The target was an HTH cro/C1-type domain-containing protein from Mycobacterium, or possibly one domain of it: MAQLEPSHPATTYFAERLQELASTTNVRTHDDSGQVRKMTPLRLQKLLKEQAPDLPVSQTQIYRYYHGEAAPRLDVVWELAHLLGVSPRAFLPE

The starting binder was a nanobody (VHH), numbered here sequentially along its chain: QVQLQESGGGLVAAGGSLRLSCAASGNTSSIQTYGWYRQAPGKERELVASININDVTRYADSVKGRFTISRDNAKNTVYLAMASLKPEDTAVYYCAAAEGLIFPRYWGSASDYDYWGQGTQVTVSS

The site on the target combined a strand region (Asn26, Val27, Arg28, Val36), helical residues (Thr24, Leu47, Glu50, Gln51, His82 to Leu84) and loop residues (Thr25, His30, Gly85 to Ser87). Each mutant was compared with the parent, the best design at that point. No affinities were measured: all structures and binding outcomes here are predictions.

## Mutant 1

Ile53→Val/Asp114→Thr changed a CDR2 residue that grazed target Thr24 and a CDR3 residue salt-bridged to target Arg28. Under this pair, predicted binding was far worse, and no reliable pose emerged. Threonine cannot form that salt bridge, a plausible cause, though neither substitution was tested alone.

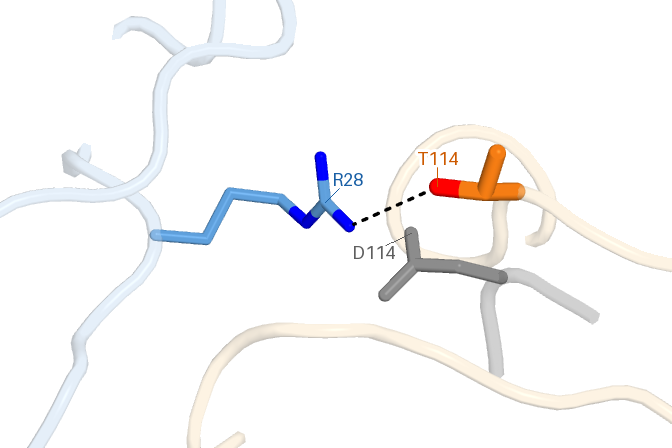
Asp114→Thr beside target Arg28, with the old side chain gray, the new one orange and target residues blue. These views use one predicted model apiece and draw its polar contacts as dashes; only those that persist from model to model count as bonds in the text.

## Mutant 2

In Gln32→Glu/Leu101→Tyr, the CDR1 glutamine had hydrogen-bonded to the backbone of target Thr24 and Asn26, while the CDR3 leucine lay against target Thr25 and Leu84. The mutation severely compromised predicted affinity, leaving the binder's placement uncertain. Glutamate lacks glutamine's hydrogen-bond donor and tyrosine needs more room, so either could have been responsible.

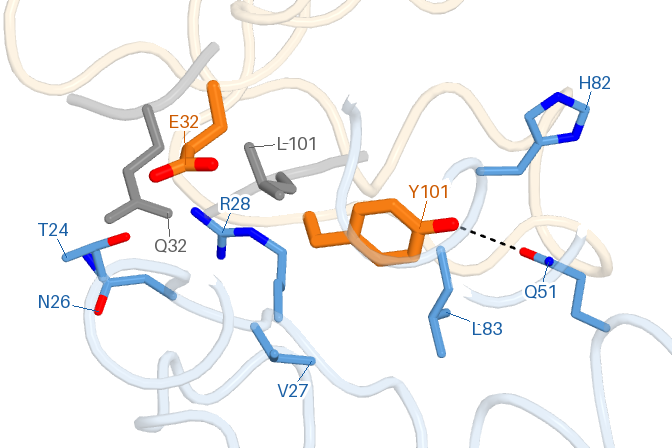
Leu101→Tyr and Gln32→Glu near target Thr24, Asn26, His82 and Leu83.

## Mutant 3

Ile53→Val/Asp112→Lys altered the light contact with target Thr24 and a CDR3 aspartate that formed a salt bridge with target Arg28 and a hydrogen bond with His30. Predicted binding went down. Val53 made no lasting contact, and Lys112 kept only a backbone hydrogen bond to Arg28. Repulsion between positive charges may have contributed.

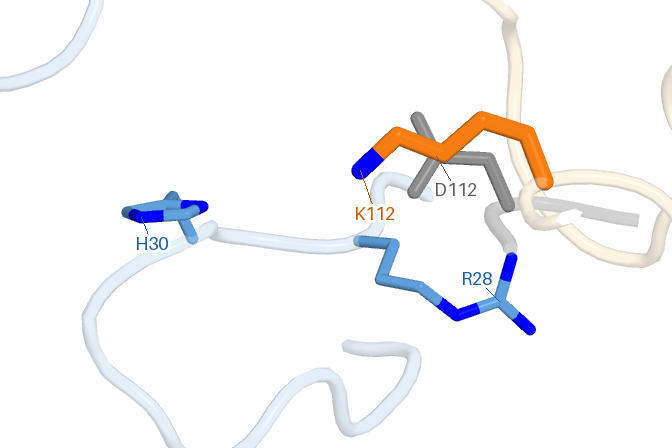
Asp112→Lys beside target Arg28 and His30.

## Mutant 4

Glu99→Ser/Asp114→Gln removed two CDR3 acids, one resting on target Val36 and one paired with target Arg28. If the binder took on both, its engagement was expected to be greatly impaired. The model found no convincing complex. Both mutants lacking Asp114 had now fared badly, which implicated its charge without isolating it.

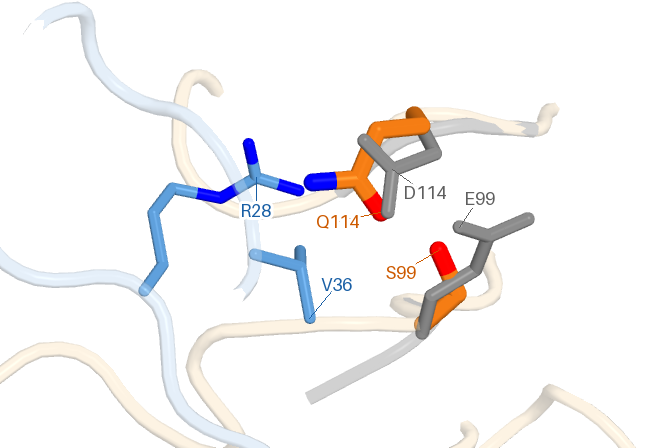
Glu99→Ser/Asp114→Gln, laid onto the parent's pose, with target Arg28 and Val36.

## Mutant 5

Pro104→Ser/Asp112→Tyr replaced a CDR3 proline lying on target His82 and the aspartate engaging target Arg28 and His30. Modeling suggested that the binder roughly retained its affinity, and the parent was kept. Ser104 had no stable contact, while Tyr112 lay against Arg28. An aromatic ring can stack on arginine, perhaps offsetting the lost polar bonds.

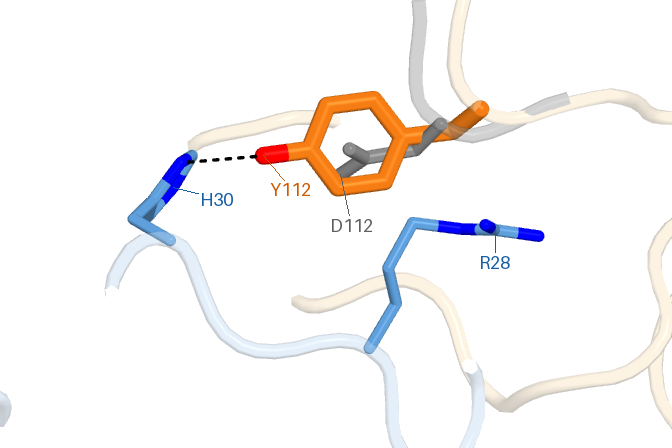
Asp112→Tyr beside target Arg28 and His30.

## Mutant 6

Asp112→Leu changed that Arg28 and His30 partner alone. Think of it as a predicted downgrade to binding. Leu112 touched both target residues and kept the backbone bond to Arg28, and other CDR3 residues gained contacts with target Arg28 and Thr29. These gains apparently could not replace the salt bridge and the hydrogen bond to His30.

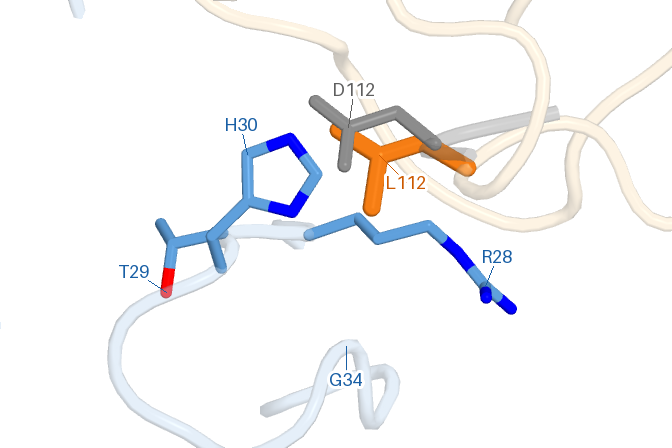
Asp112→Leu among target Arg28, Thr29 and His30.

## Mutant 7

Arg105→Trp replaced a CDR3 residue hydrogen-bonded to the backbone of target Glu50. Under this substitution, computed binding was worse. Trp105 bonded to target Gln51 and leaned on His82, but the Glu50 bond disappeared, as did the binder's Asp112 salt bridge. The bulky ring may have shifted the loop.

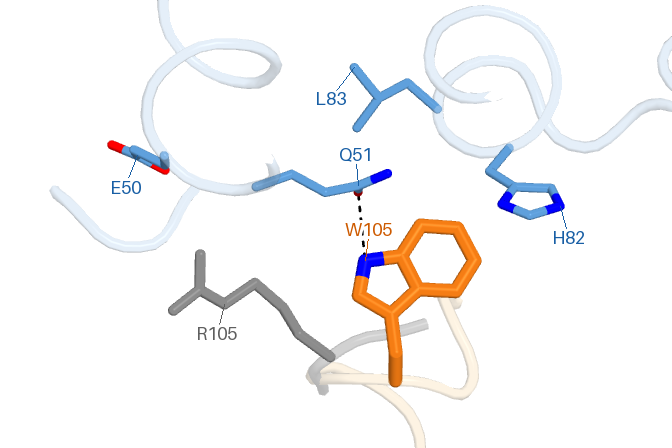
Arg105→Trp near target Glu50, Gln51 and His82.

## Mutant 8

Leu101→Ile concerned the residue that touched target Thr25 and Leu84 and paired backbone to backbone with Asn26. The mutation boosted predicted affinity, and this mutant became the parent. Ile101 kept the pairing and Thr25 contact but exchanged Leu84 for Gly85, while binder Arg105 reached target Gln51. Isoleucine branches close to the backbone and favors extended conformations, which may have suited this strand-like pairing.

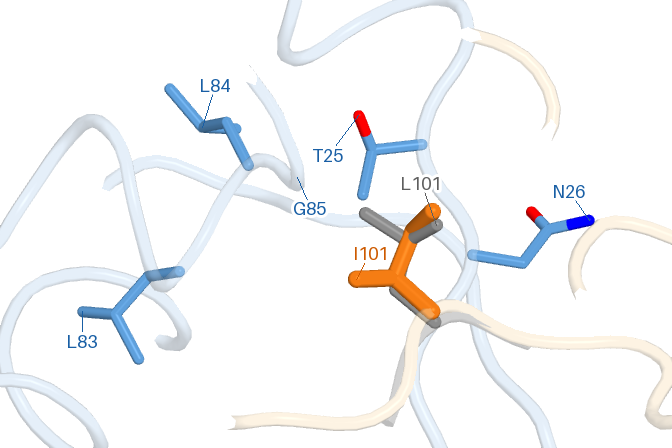
Leu101→Ile near target Thr25, Asn26, Leu84 and Gly85.

## Mutant 9

Asn52→Thr/Ile101→Ser changed a CDR2 residue hydrogen-bonded to the backbone of target Gly85, together with the new isoleucine over target Thr25 and Gly85. Predicted binding fell sharply, with no dependable pose. Threonine might not reach as asparagine did, and serine offers little nonpolar surface, but their effects could not be separated.

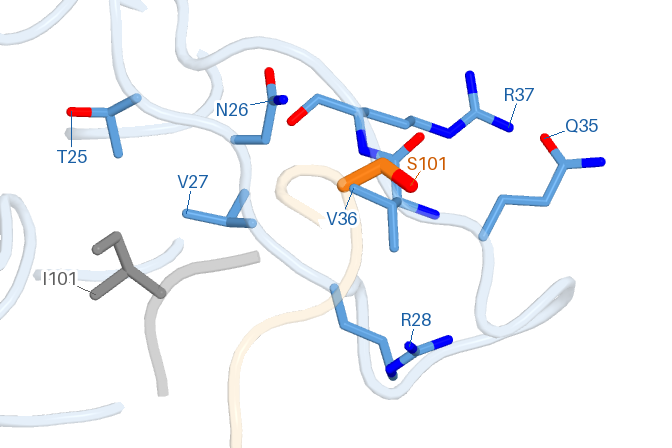
Ile101→Ser, laid onto the parent's pose, near target Thr25, Asn26 and Val27.

## Mutant 10

Val56→Tyr enlarged a CDR2 residue that touched target Val86. With it, the binder's engagement was expected to be largely preserved, so the parent stayed. Tyr56 spread across target Gly85, Val86 and Ser87 and hydrogen-bonded to His82. The extra contacts did not explain the unchanged outcome.

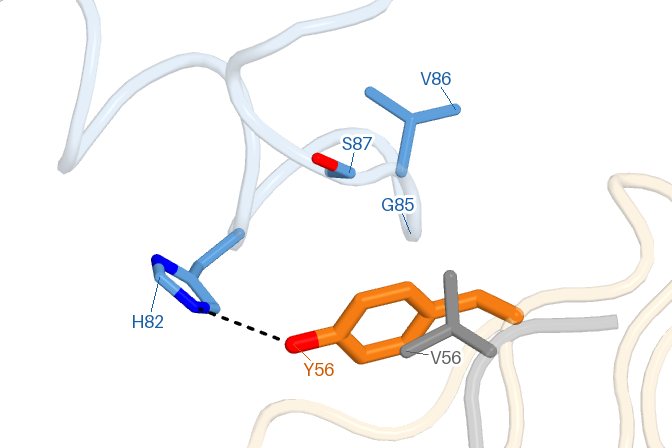
Val56→Tyr beside target His82, Gly85, Val86 and Ser87.

## Mutant 11

Gln32→His altered the residue bonded to the backbone of target Thr24 and Asn26. Modeling suggested that the binder lost much of its affinity. Yet His32 kept both bonds, and elsewhere binder Arg105 left target Gln51 while other contacts appeared. These small shifts did not account for so large a drop.

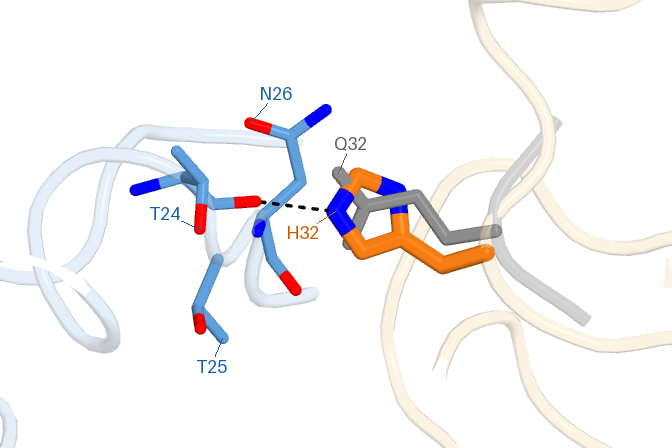
Gln32→His beside target Thr24, Thr25 and Asn26.

## Mutant 12

Ile53→Arg put a long, charged side chain where isoleucine brushed target Thr24. Think of it as roughly neutral for predicted binding; it was not carried forward. Arg53 also only skimmed Thr24, so probably little was gained or lost.

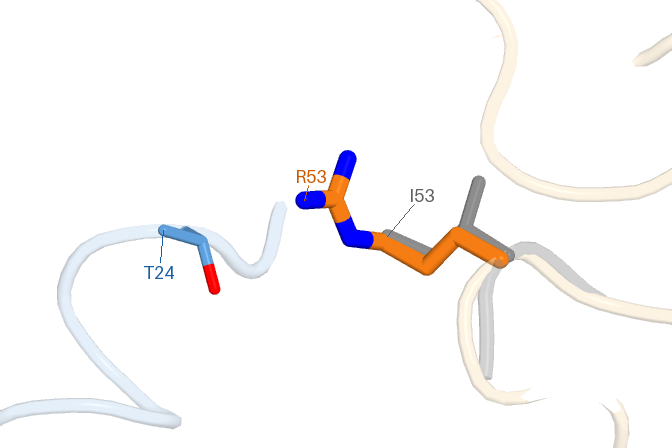
Ile53→Arg beside target Thr24.

## Mutant 13

Ile101→Thr made the side chain over target Thr25 and Gly85 smaller and more polar. Under it, predicted binding was far worse. Thr101 still bonded to the backbone of target Asn26 but lost both packing contacts, and binder Asp112 lost its bonds to target Arg28. Threonine shares isoleucine's branching, so nonpolar bulk evidently mattered too.

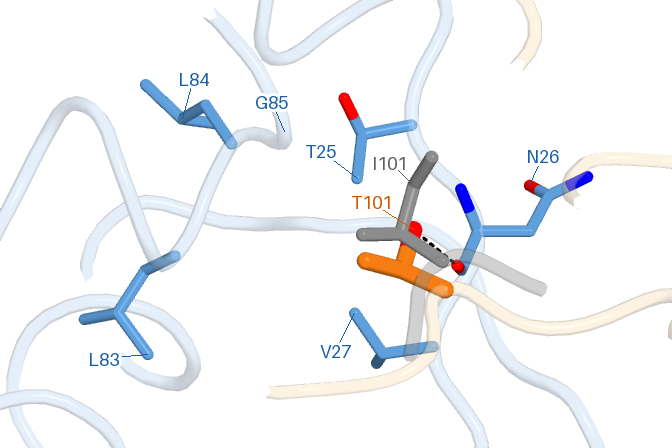
Ile101→Thr near target Thr25, Asn26 and Gly85.

## Mutant 14

Val56→Ile/Tyr106→Phe changed the residue on target Val86 and a CDR3 tyrosine resting on target His30. The mutation compromised predicted affinity. Ile56 added a contact with target Ser87 and Phe106 stayed on His30, so the contacts offered no clear reason, and neither substitution could be singled out.

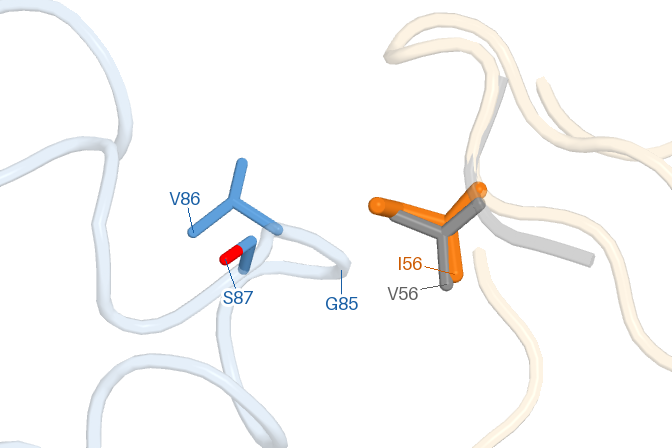
Val56→Ile beside target Gly85, Val86 and Ser87.

## Mutant 15

Ile53→Lys returned to the residue that grazed target Thr24. Predicted binding went up, making this the new parent. Lys53 lay against Thr24 and hydrogen-bonded to both its side chain and its backbone. Since arginine had not helped, the benefit probably came from the reach and geometry of lysine's amine, rather than from positive charge alone.

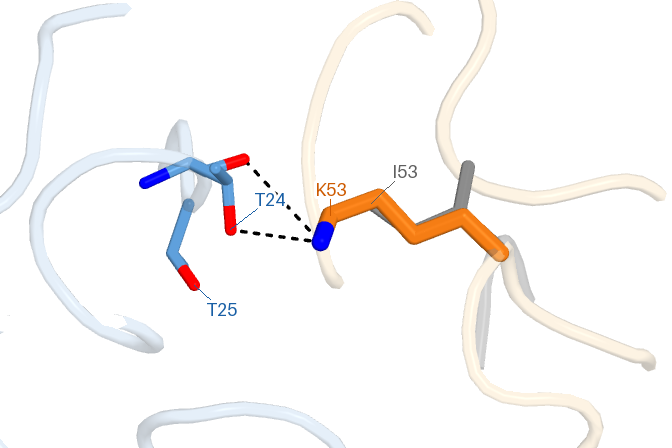
Ile53→Lys beside target Thr24 and Thr25.

## Mutant 16

Ile101→Ser/Phe103→Arg replaced two nonpolar CDR3 residues, one on target Thr25 and Gly85, the other on target Val27, Leu47 and Leu83. If the binder took on both, its engagement was expected to be badly impaired. No trustworthy pose remained. Serine likely sacrificed packing, and arginine would bring charge to an oily patch, though either might have sufficed.

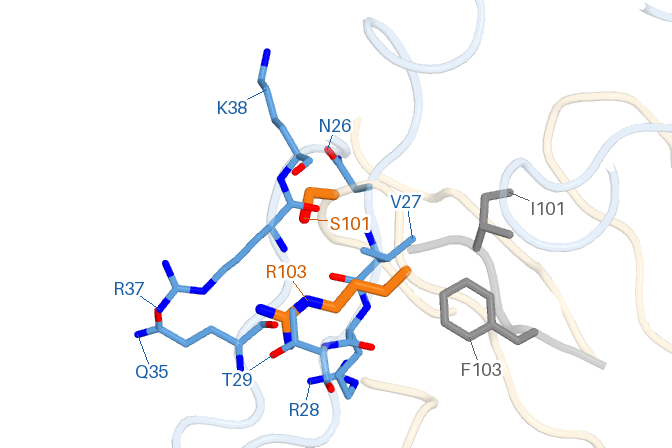
Ile101→Ser/Phe103→Arg, laid onto the parent's pose, near target Asn26, Val27 and Arg28.

## Mutant 17

Tyr106→Gln removed the ring resting on target His30. Modeling suggested that the binder lost affinity. Gln106 scarcely reached His30, and binder Lys53 no longer packed against target Thr24. A flexible amide was probably a poorer partner for histidine than a broad, flat ring.

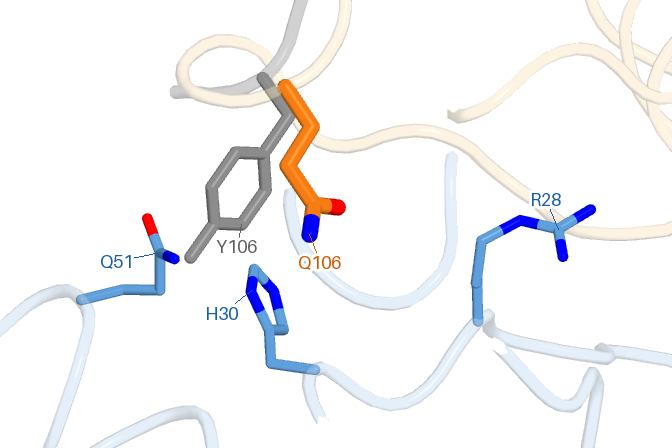
Tyr106→Gln near target Arg28, His30 and Gln51.

## Mutant 18

Glu99→Asp/Gly100→Ala changed CDR3 neighbors that in this parent only brushed target Asn26 and Val36, with the glycine also near Val27. Think of the pair as a predicted upgrade to binding; both substitutions were carried forward. Asp99 settled on Val36, and Ala100 on Val27 and Val36. The added methyl may have filled a gap and stiffened the loop, but the credit belonged to the pair.

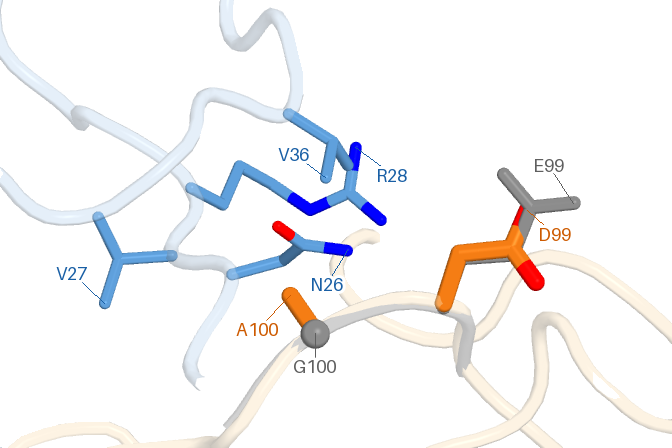
Glu99→Asp/Gly100→Ala near target Asn26, Val27 and Val36.

## Mutant 19

Val56→Tyr/Phe103→Leu enlarged the residue on target Val86 and shrank the one on target Val27, Leu47 and Leu83. Under this pair, predicted binding was better, and both were kept. Tyr56 bonded to target His82 and covered Gly85 to Ser87, while Leu103 touched only Leu47. Binder Ala100 gained target Asn26 and binder Pro104 gained target Leu83, although contacts from binder Ile101 to Gly85 and Arg105 to Gln51 lapsed. Tyr56 alone had been neutral in an earlier parent, so the smaller leucine may have let the interface resettle, but it was never tested separately.

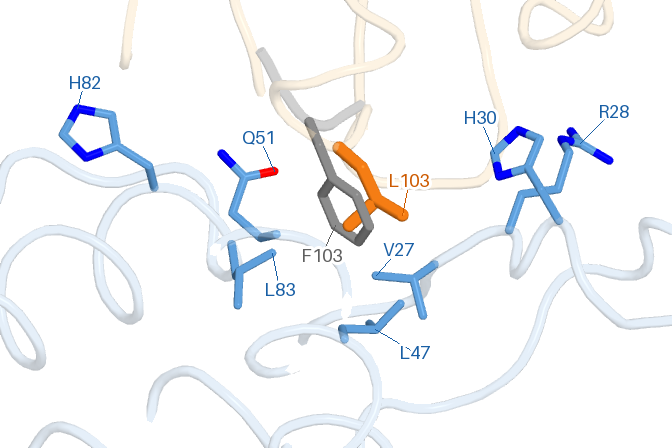
Phe103→Leu near target Val27, Leu47 and Leu83.

## What the predictions favor

The best design carried Ile53→Lys/Val56→Tyr/Glu99→Asp/Gly100→Ala/Leu101→Ile/Phe103→Leu. It had a confidently modeled interface and was predicted to bind far better than the start.

Its sequence was: QVQLQESGGGLVAAGGSLRLSCAASGNTSSIQTYGWYRQAPGKERELVASINKNDYTRYADSVKGRFTISRDNAKNTVYLAMASLKPEDTAVYYCAAADAIILPRYWGSASDYDYWGQGTQVTVSS

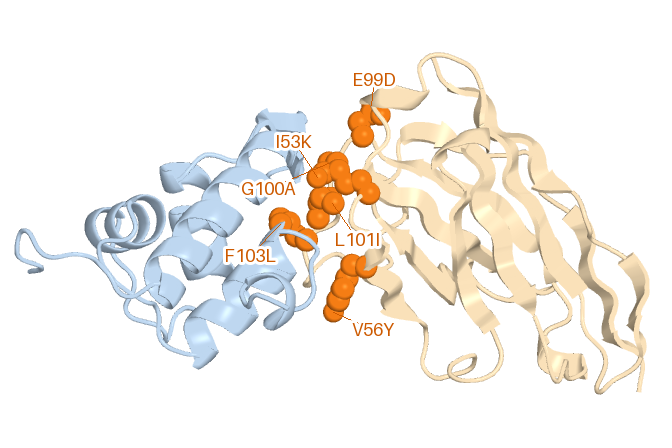
The final complex, with the target pale blue, the binder pale orange and side chains differing from the start as orange spheres.

Against this target, the predictions favor polar side chains that meet exposed backbone: binder Gln32 at target Thr24 and Asn26, Lys53 at Thr24, and Asn52 and Asn54 around Gly85. They also favor a compact nonpolar stretch in CDR3, with Ala100 over target Val27 and Val36, Ile101 on Thr25 and paired with Asn26, and Leu103 on Leu47. Ala100 was favored together with Asp99, and Leu103 together with Tyr56, which reached target His82.

Around target Arg28 and His30, the predictions favor keeping binder Asp114 for its salt bridge, Asp112 for its hydrogen bonds and Tyr106 for its ring. They argue against small polar residues at binder position 101, histidine at 32, tryptophan at 105, glutamine at 106 and leucine at 112. Less certainly, because these came in pairs, they discourage removing the acid at 114 or placing positive charge at 103 or 112. Extra contacts alone were no guarantee of better predicted binding.